Mutating a minibinder against an Acidobacteriaceae protein

The target was the twin-arginine translocation signal domain-containing protein from Acidobacteriaceae bacterium.

Target sequence: MNNSFVRYASMAQAPNRRGLLKGAAAVLGSSAALTALPECASAERREPGSIIGLWAGFVSAPGNPFPPFRVWDLWGPETWVSTGQSDLTYTALQSSLLGTWKQVGHCAYRAVARFWTYSASTVPSGFVSVEAIFTLSADGKKYQGVGPLQFFDANGNSLGPPVTTYDDGVRIA

Starting minibinder sequence: DEARRKAYRKFEKAFKKLKKHFRKLFKKAKKEFGGDKDELRSEIRSLAAFYRWQLQQGAAYYLGPDAVLSDEDLSLESLL

The two are predicted to dock like this:
């Protein structure tokens, strides 16, 4: 039933998120995570690759012992859609993510999105609001995203302060 | 059958680590916010939602879509 999850997890080990995030943590400015990530543009000021396309994404969090959660990220001209393995199984996990994005730097993109959460299959429990900055690699084939997730109940009340997750992407097309 | 048992053992090992991680986060929240009951409650509610979300993803990964987690397993409060 979850054979694709196992294959996907094996493929997810290619990105070195710890090394890149370690570099981000070493920079202590107010936007340290964003400014510490590798710049995608070369010194020749060529146009960086675009985030537009289809990506294999990996969602993780500090201290999470489970393998990264697998998604397919589709970035359109102004839209972001993310589907996870829960869309294949009808389990009570979460819906697809729907969002928008805007370029905010040479290789940097600010994205906002939401997805529903469920306490059991077909039983909604609330939603999550995502606000993240994604940074493209110099060759345009990878990205890293960092940003808060904020959990809400079904009535739209915040459950508390946001929590940190990380997104890594590898371009499919 | 044997593959299912191996997956369950891997899940249980990861689940134990997740519980340890969130016990530490809870202790930190109590230390940092223990002087403000409302702020601590808000922090704990956020941690509980995050714990549940991570556990559900992990269970689906190892045990498949038909995995059933008890309310006790999904409750951060039950770890405390």

All structures and effects on binding were computed, not measured.

The first variant, W53Q, replaced a tryptophan on binder helix 2 that lay against target Phe115, Leu149 and Phe151 and hydrogen-bonded to Gln94. The model said the mutation greatly weakened the interface. Glutamine kept the hydrogen bond, but of the hydrophobic partners only Phe151 remained, and the binder shifted. The indole's broad nonpolar face was probably what mattered.

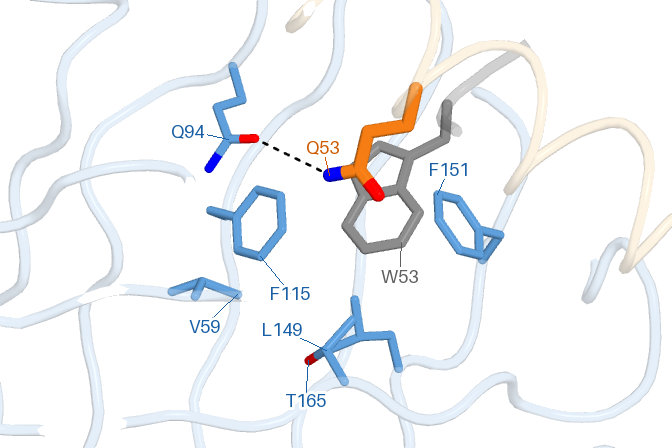
W53Q, with the old side chain in gray, the new one in orange and target residues, including Gln94, Phe115, Leu149 and Phe151, in blue. In every panel, a dashed line is a polar contact in that particular model; the text follows the consensus of the predictions, so the two can differ.

A14D changed a helix 1 alanine that touched target Pro65 and Phe66. With it in place, the binder was predicted to outperform the running best, and A14D was carried forward. Aspartate had the same partners, while the pose moved and the binder's own Pro65 left target Thr89. These contacts do not explain the gain.

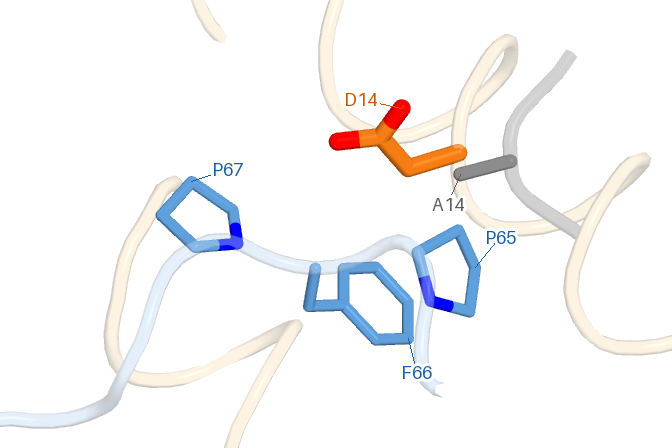
A14D beside target Pro65, Phe66 and Pro67.

L25Y altered a helix 1 leucine that made no consistent contact with the target. The predicted effect on binding was strongly negative. Tyrosine reached target Arg17, but the binder moved and its Phe50 lost target Thr165. The larger ring may have disturbed how the helices sat.

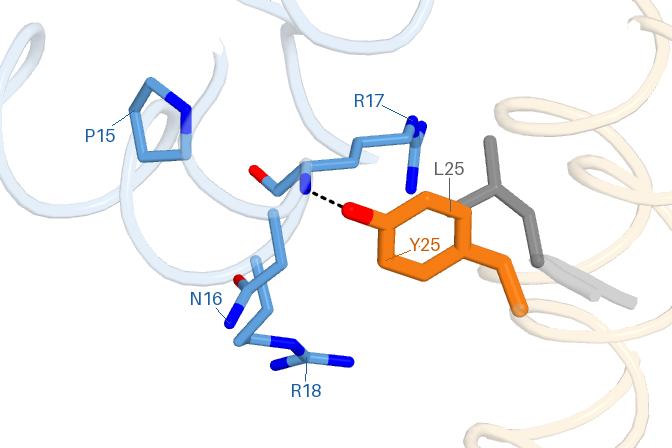
L25Y near target Pro15, Asn16, Arg17 and Arg18.

The next variant paired L18V with F50S. Binder Leu18, on helix 1, rested on target Pro65 and Phe66, while Phe50, on helix 2, covered target Ala61, Phe151, Val163 and Thr165. Given both mutations, the model expected much diminished binding. Valine kept both partners, whereas serine retained only Val163. Lost hydrophobic coverage at position 50 is a plausible cause, although neither mutation was tested alone.

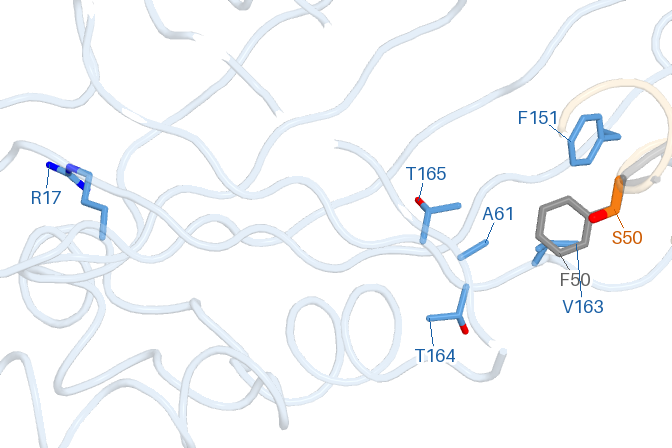
F50S with target Ala61, Phe151, Val163 and Thr165.

G58A added a methyl group to a helix 2 glycine that only grazed target Phe66. According to the model, it weakened the interface. Alanine made firmer contact with that ring, so an added contact was no guarantee of a gain. Perhaps glycine left room that the phenylalanine needed.

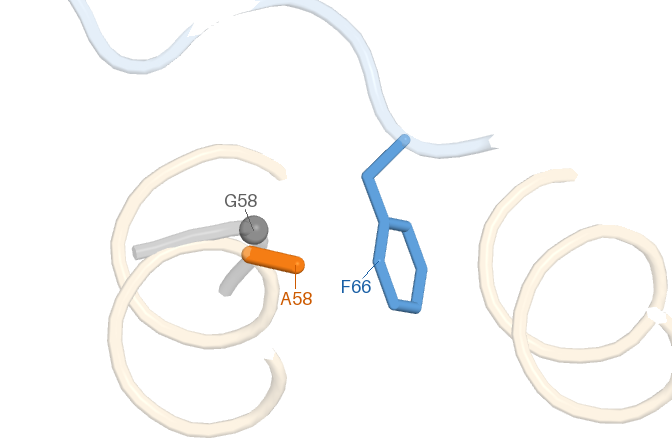
G58A next to target Phe66.

Y61M replaced a helix 2 tyrosine lying against target Pro67 and Gln85. With methionine there, the binder roughly matched the running best in the prediction, and tyrosine was retained. In a shifted pose, methionine kept Gln85 and exchanged Pro67 for target Phe69, apparently an even trade.

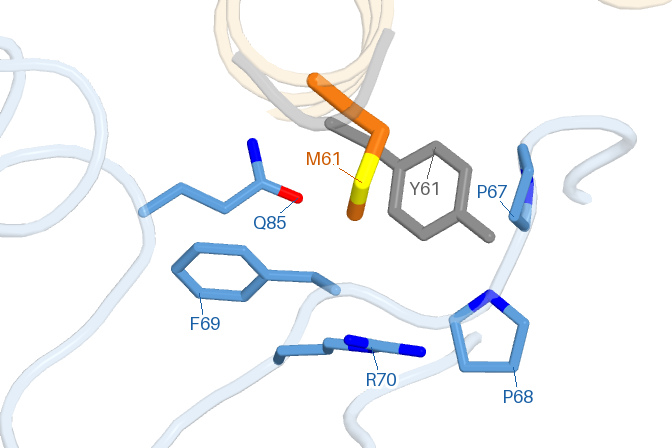
Y61M among target Pro67, Phe69 and Gln85.

L47W enlarged a helix 2 leucine with no stable target partner. The computed effect on binding was negative. Tryptophan found target Tyr8, but the binder shifted. Its Ser46 gained a backbone hydrogen bond with target Leu159, while its Arg45 lost that residue and its Phe50 lost target Thr165. The rearrangement seems to have cost more than it brought.

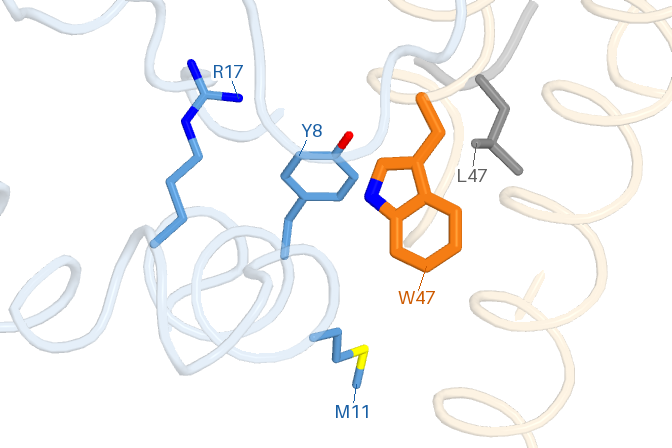
L47W near target Tyr8, Met11 and Arg17.

L25W returned to binder Leu25, which still lacked a regular contact with the target. Given this mutation, the model expected sharply diminished binding. Tryptophan found no lasting partner either, the pose changed, and binder Arg45 lost its hydrogen bond to the backbone of target Leu159. Again, aromatic bulk seemed poorly accommodated.

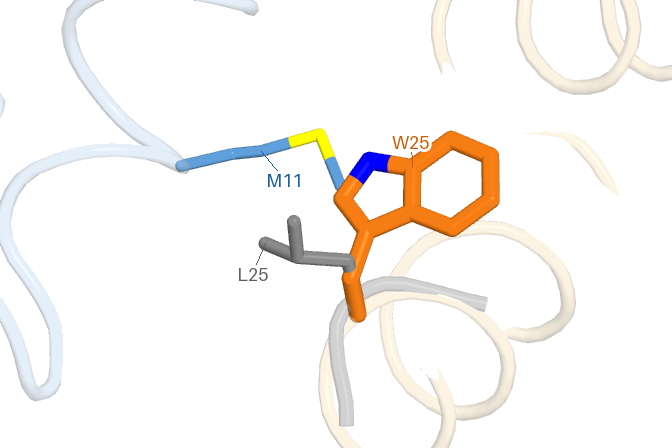
L25W near target Met11, with the old binder superimposed on the new pose.

L18E put a carboxylate where binder Leu18 met target Pro65 and Phe66. The model said this severely weakened the interface. It could not place the binder reliably, so there were no new contacts to read. Burying a charge against two nonpolar rings would probably be costly.

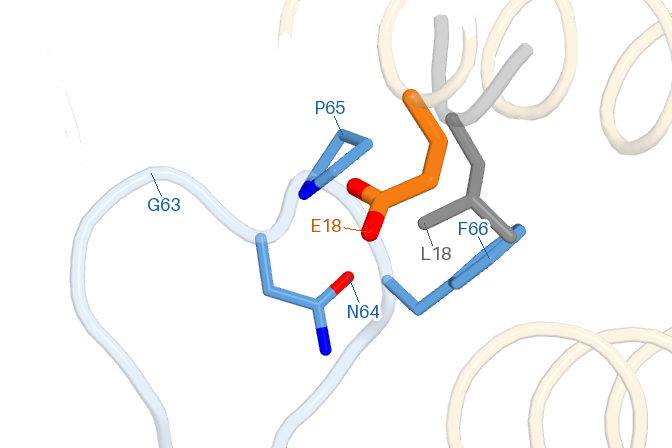
L18E beside target Gly63, Asn64, Pro65 and Phe66.

F50Y and Q57M came together on helix 2. Binder Phe50 covered target Ala61, Phe151, Val163 and Thr165, and binder Gln57 touched target Phe69 and hydrogen-bonded to Gln94 and, through its backbone, Gln85. With both in place, the binder was predicted to be about level with the running best, and neither was kept. Tyrosine traded Thr165 for a hydrogen bond to the backbone of target Thr164. Methionine lost the glutamine's hydrogen bonds but lay against target Phe69 and Leu93. Gains and losses may have cancelled.

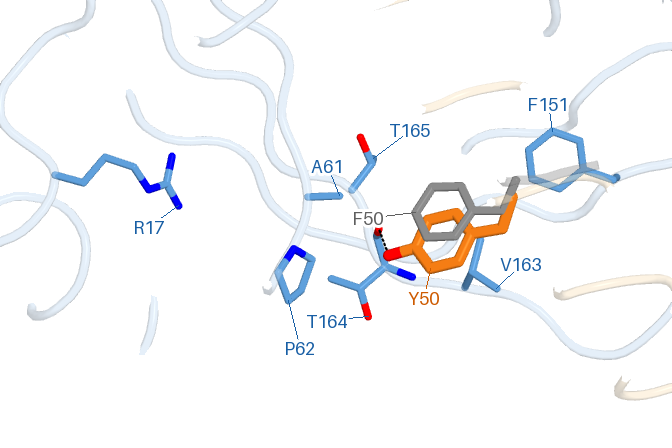
F50Y with target Ala61, Phe151, Val163, Thr164 and Thr165.

Q54L replaced a helix 2 glutamine that touched and hydrogen-bonded to target Asn64. The predicted effect on binding was positive, and Q54L joined A14D in the running best. Leucine gave up the hydrogen bond but stayed against Asn64 and reached target Phe69, while binder Tyr61 picked up target Arg70. A nonpolar side chain probably suited this partly aromatic site better than an amide, which is costly to strip of water.

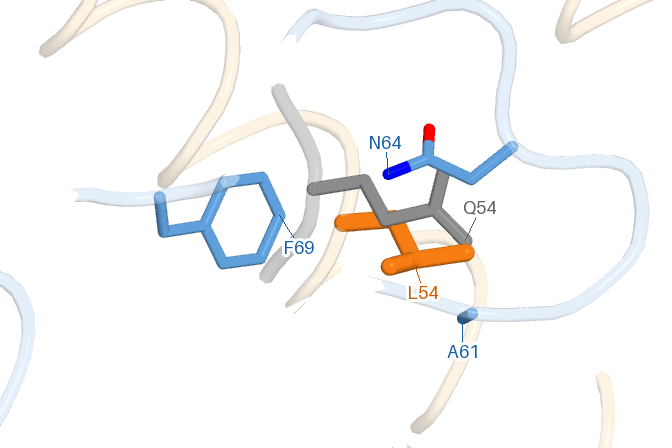
Q54L among target Ala61, Asn64 and Phe69.

L25Y was then tried on this new background, where binder Leu25 just brushed target Tyr8. Given the tyrosine, the model expected diminished binding. The ring only skimmed target Leu20 and Lys22, and binder Leu55 lost target Phe66. The added bulk apparently unsettled packing elsewhere for little return.

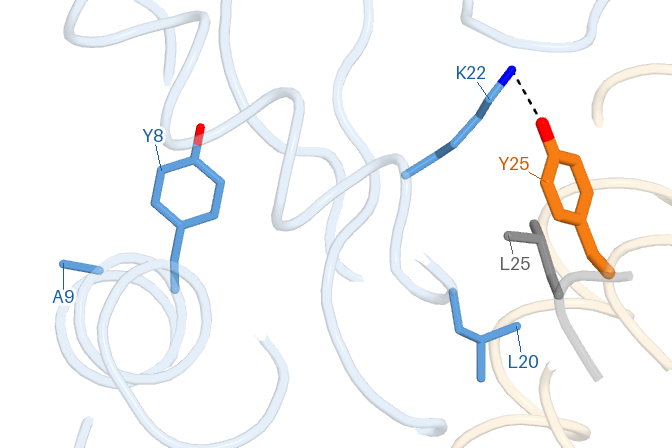
L25Y near target Tyr8, Ala9, Leu20 and Lys22.

L25F swapped the same leucine, with its glancing contact to target Tyr8, for a ring without the hydroxyl. The model said it weakened the interface. Phenylalanine met target Gly63, but the binder moved and its Tyr61 lost target Arg70. All three aromatics had fared worse than leucine, which suggests a problem of size or shape more than polarity.

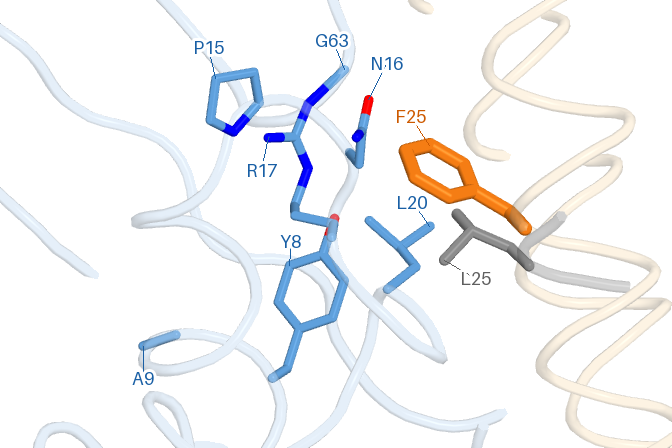
L25F with target Tyr8, Arg17, Leu20 and Gly63.

F11V shortened a helix 1 residue that leaned on target Phe66. With valine in place, the binder was predicted to fall far short of the running best. Valine no longer held on to the target, and although binder Phe15 now contacted Phe66, that apparently did not compensate. Position 11 probably needed the phenylalanine's reach.

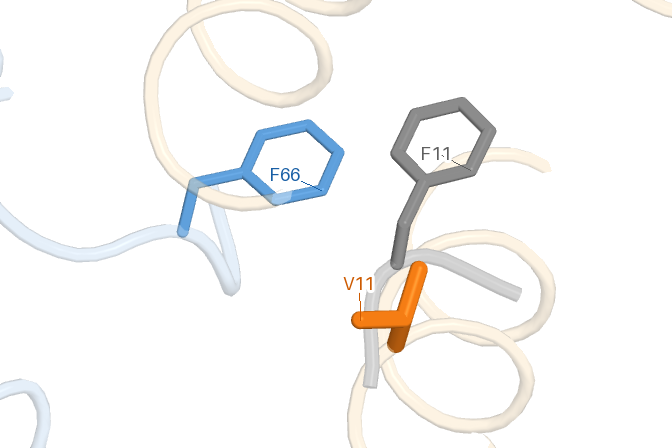
F11V beside target Phe66.

F50L was combined with Q56R. Binder Phe50 now touched target Ala61, Phe151 and Val163, while Gln56, on the same helix, met target Leu93 and hydrogen-bonded to the backbone of Tyr118. Their computed effect on binding was positive, and both were carried forward. Leucine kept only Val163, and arginine lay along target Ala92 and Leu93. Elsewhere, binder His21 gained a hydrogen bond to the backbone of target Pro62, binder Pro65 regained target Thr89, and binder Leu54 exchanged target Phe69 for Ala61. The interface may have settled better as a whole, but neither mutation can be credited alone.

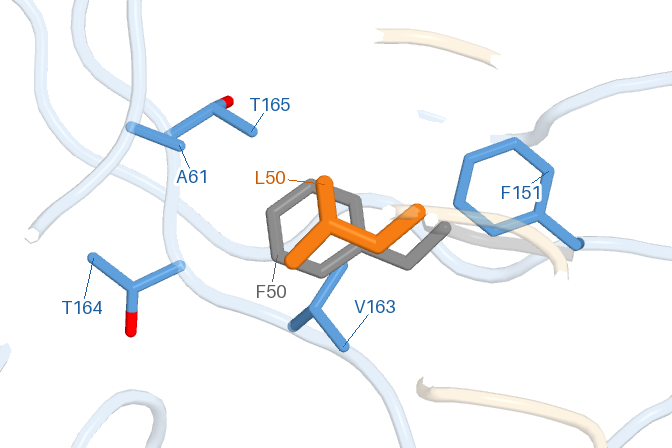
F50L with target Ala61, Phe151 and Val163.

E39V removed a charge from a helix 2 position that had no persistent target contact. Given this mutation, the model expected essentially unaltered binding, and it was not kept. Valine did not engage the target either, so the position probably lay outside the interface.

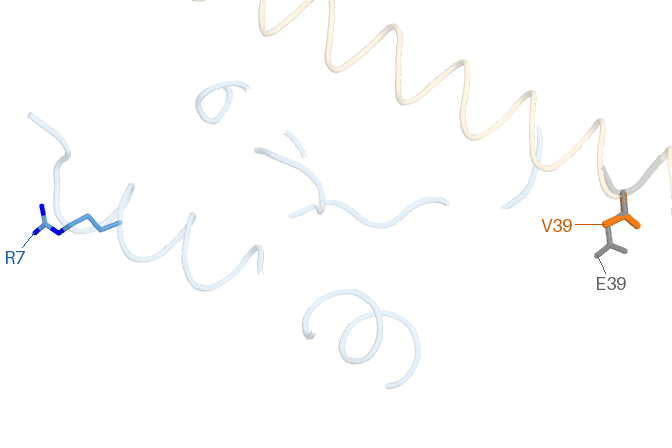
E39V near target Arg7.

D14F and Q57F introduced two rings. Binder Asp14 sat against target Pro65 and Phe66, and binder Gln57 touched target Phe69 and hydrogen-bonded to Gln94. With both in place, the binder was predicted to underperform the running best by a wide margin. No dependable pose emerged. Either ring might have crowded the interface, but their effects could not be separated.

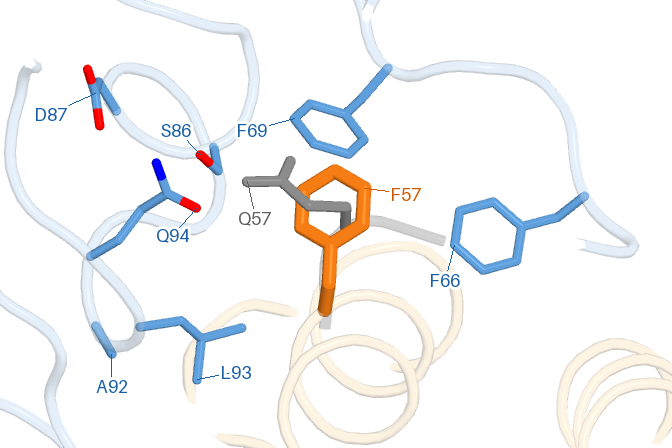
Q57F among target Phe66, Phe69, Leu93 and Gln94.

A59R and Y62Q changed the end of helix 2, where Ala59 lightly touched target Thr91 and binder Tyr62 lay over target Phe66 and Pro67. The model said the pair weakened the interface. Arginine made fuller contact with Thr91, but glutamine kept only Pro67, and binder Leu55 also lost Phe66. Uncovering that target ring is a plausible cause, though either mutation could have contributed.

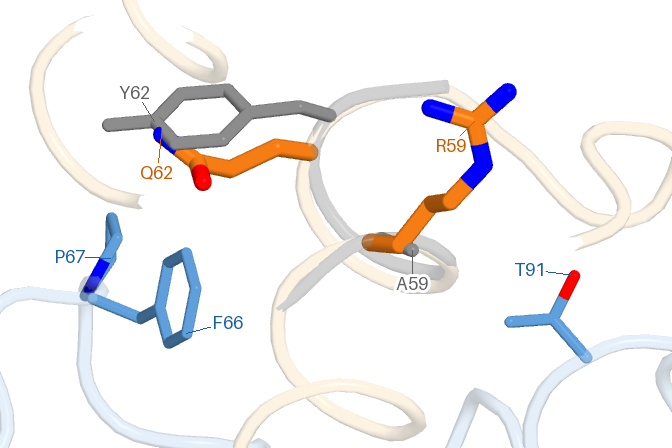
Y62Q and A59R with target Phe66, Pro67 and Thr91.

The best design overall carried A14D, F50L, Q54L and Q56R. It was predicted to bind far better than the starting design, with a confidently modelled interface.

Final sequence: DEARRKAYRKFEKDFKKLKKHFRKLFKKAKKEFGGDKDELRSEIRSLAALYRWLLRQGAAYYLGPDAVLSDEDLSLESLL

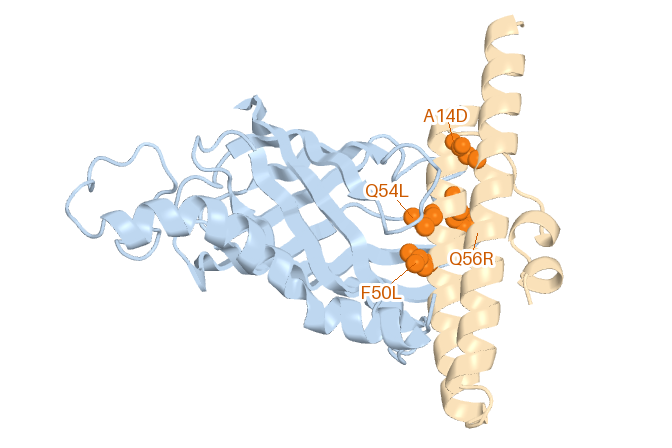
The final complex, with the target in pale blue, the binder in pale orange and side chains that differ from the start as orange spheres.

The predictions favored a binder that surrounded the target's Pro65, Phe66 and Pro67 loop with nonpolar surface, using binder Phe11, Leu18, Leu55 and Tyr62, with glycine at 58 and aspartate at 14. They also favored a large aromatic at 53, where tryptophan covered target Val59, Phe115, Leu149 and Phe151 and, like binder Gln57, hydrogen-bonded to target Gln94. Leucine was preferred to glutamine at binder position 54, and Leu50 with Arg56 was favored as a pair, while positions 39 and 61 tolerated the mutations tried. The predictions argued against shrinking binder Phe11 or Trp53, placing an acid at 18, or putting aromatic bulk at 25 or 47, and against the pairs L18V with F50S, D14F with Q57F, and A59R with Y62Q.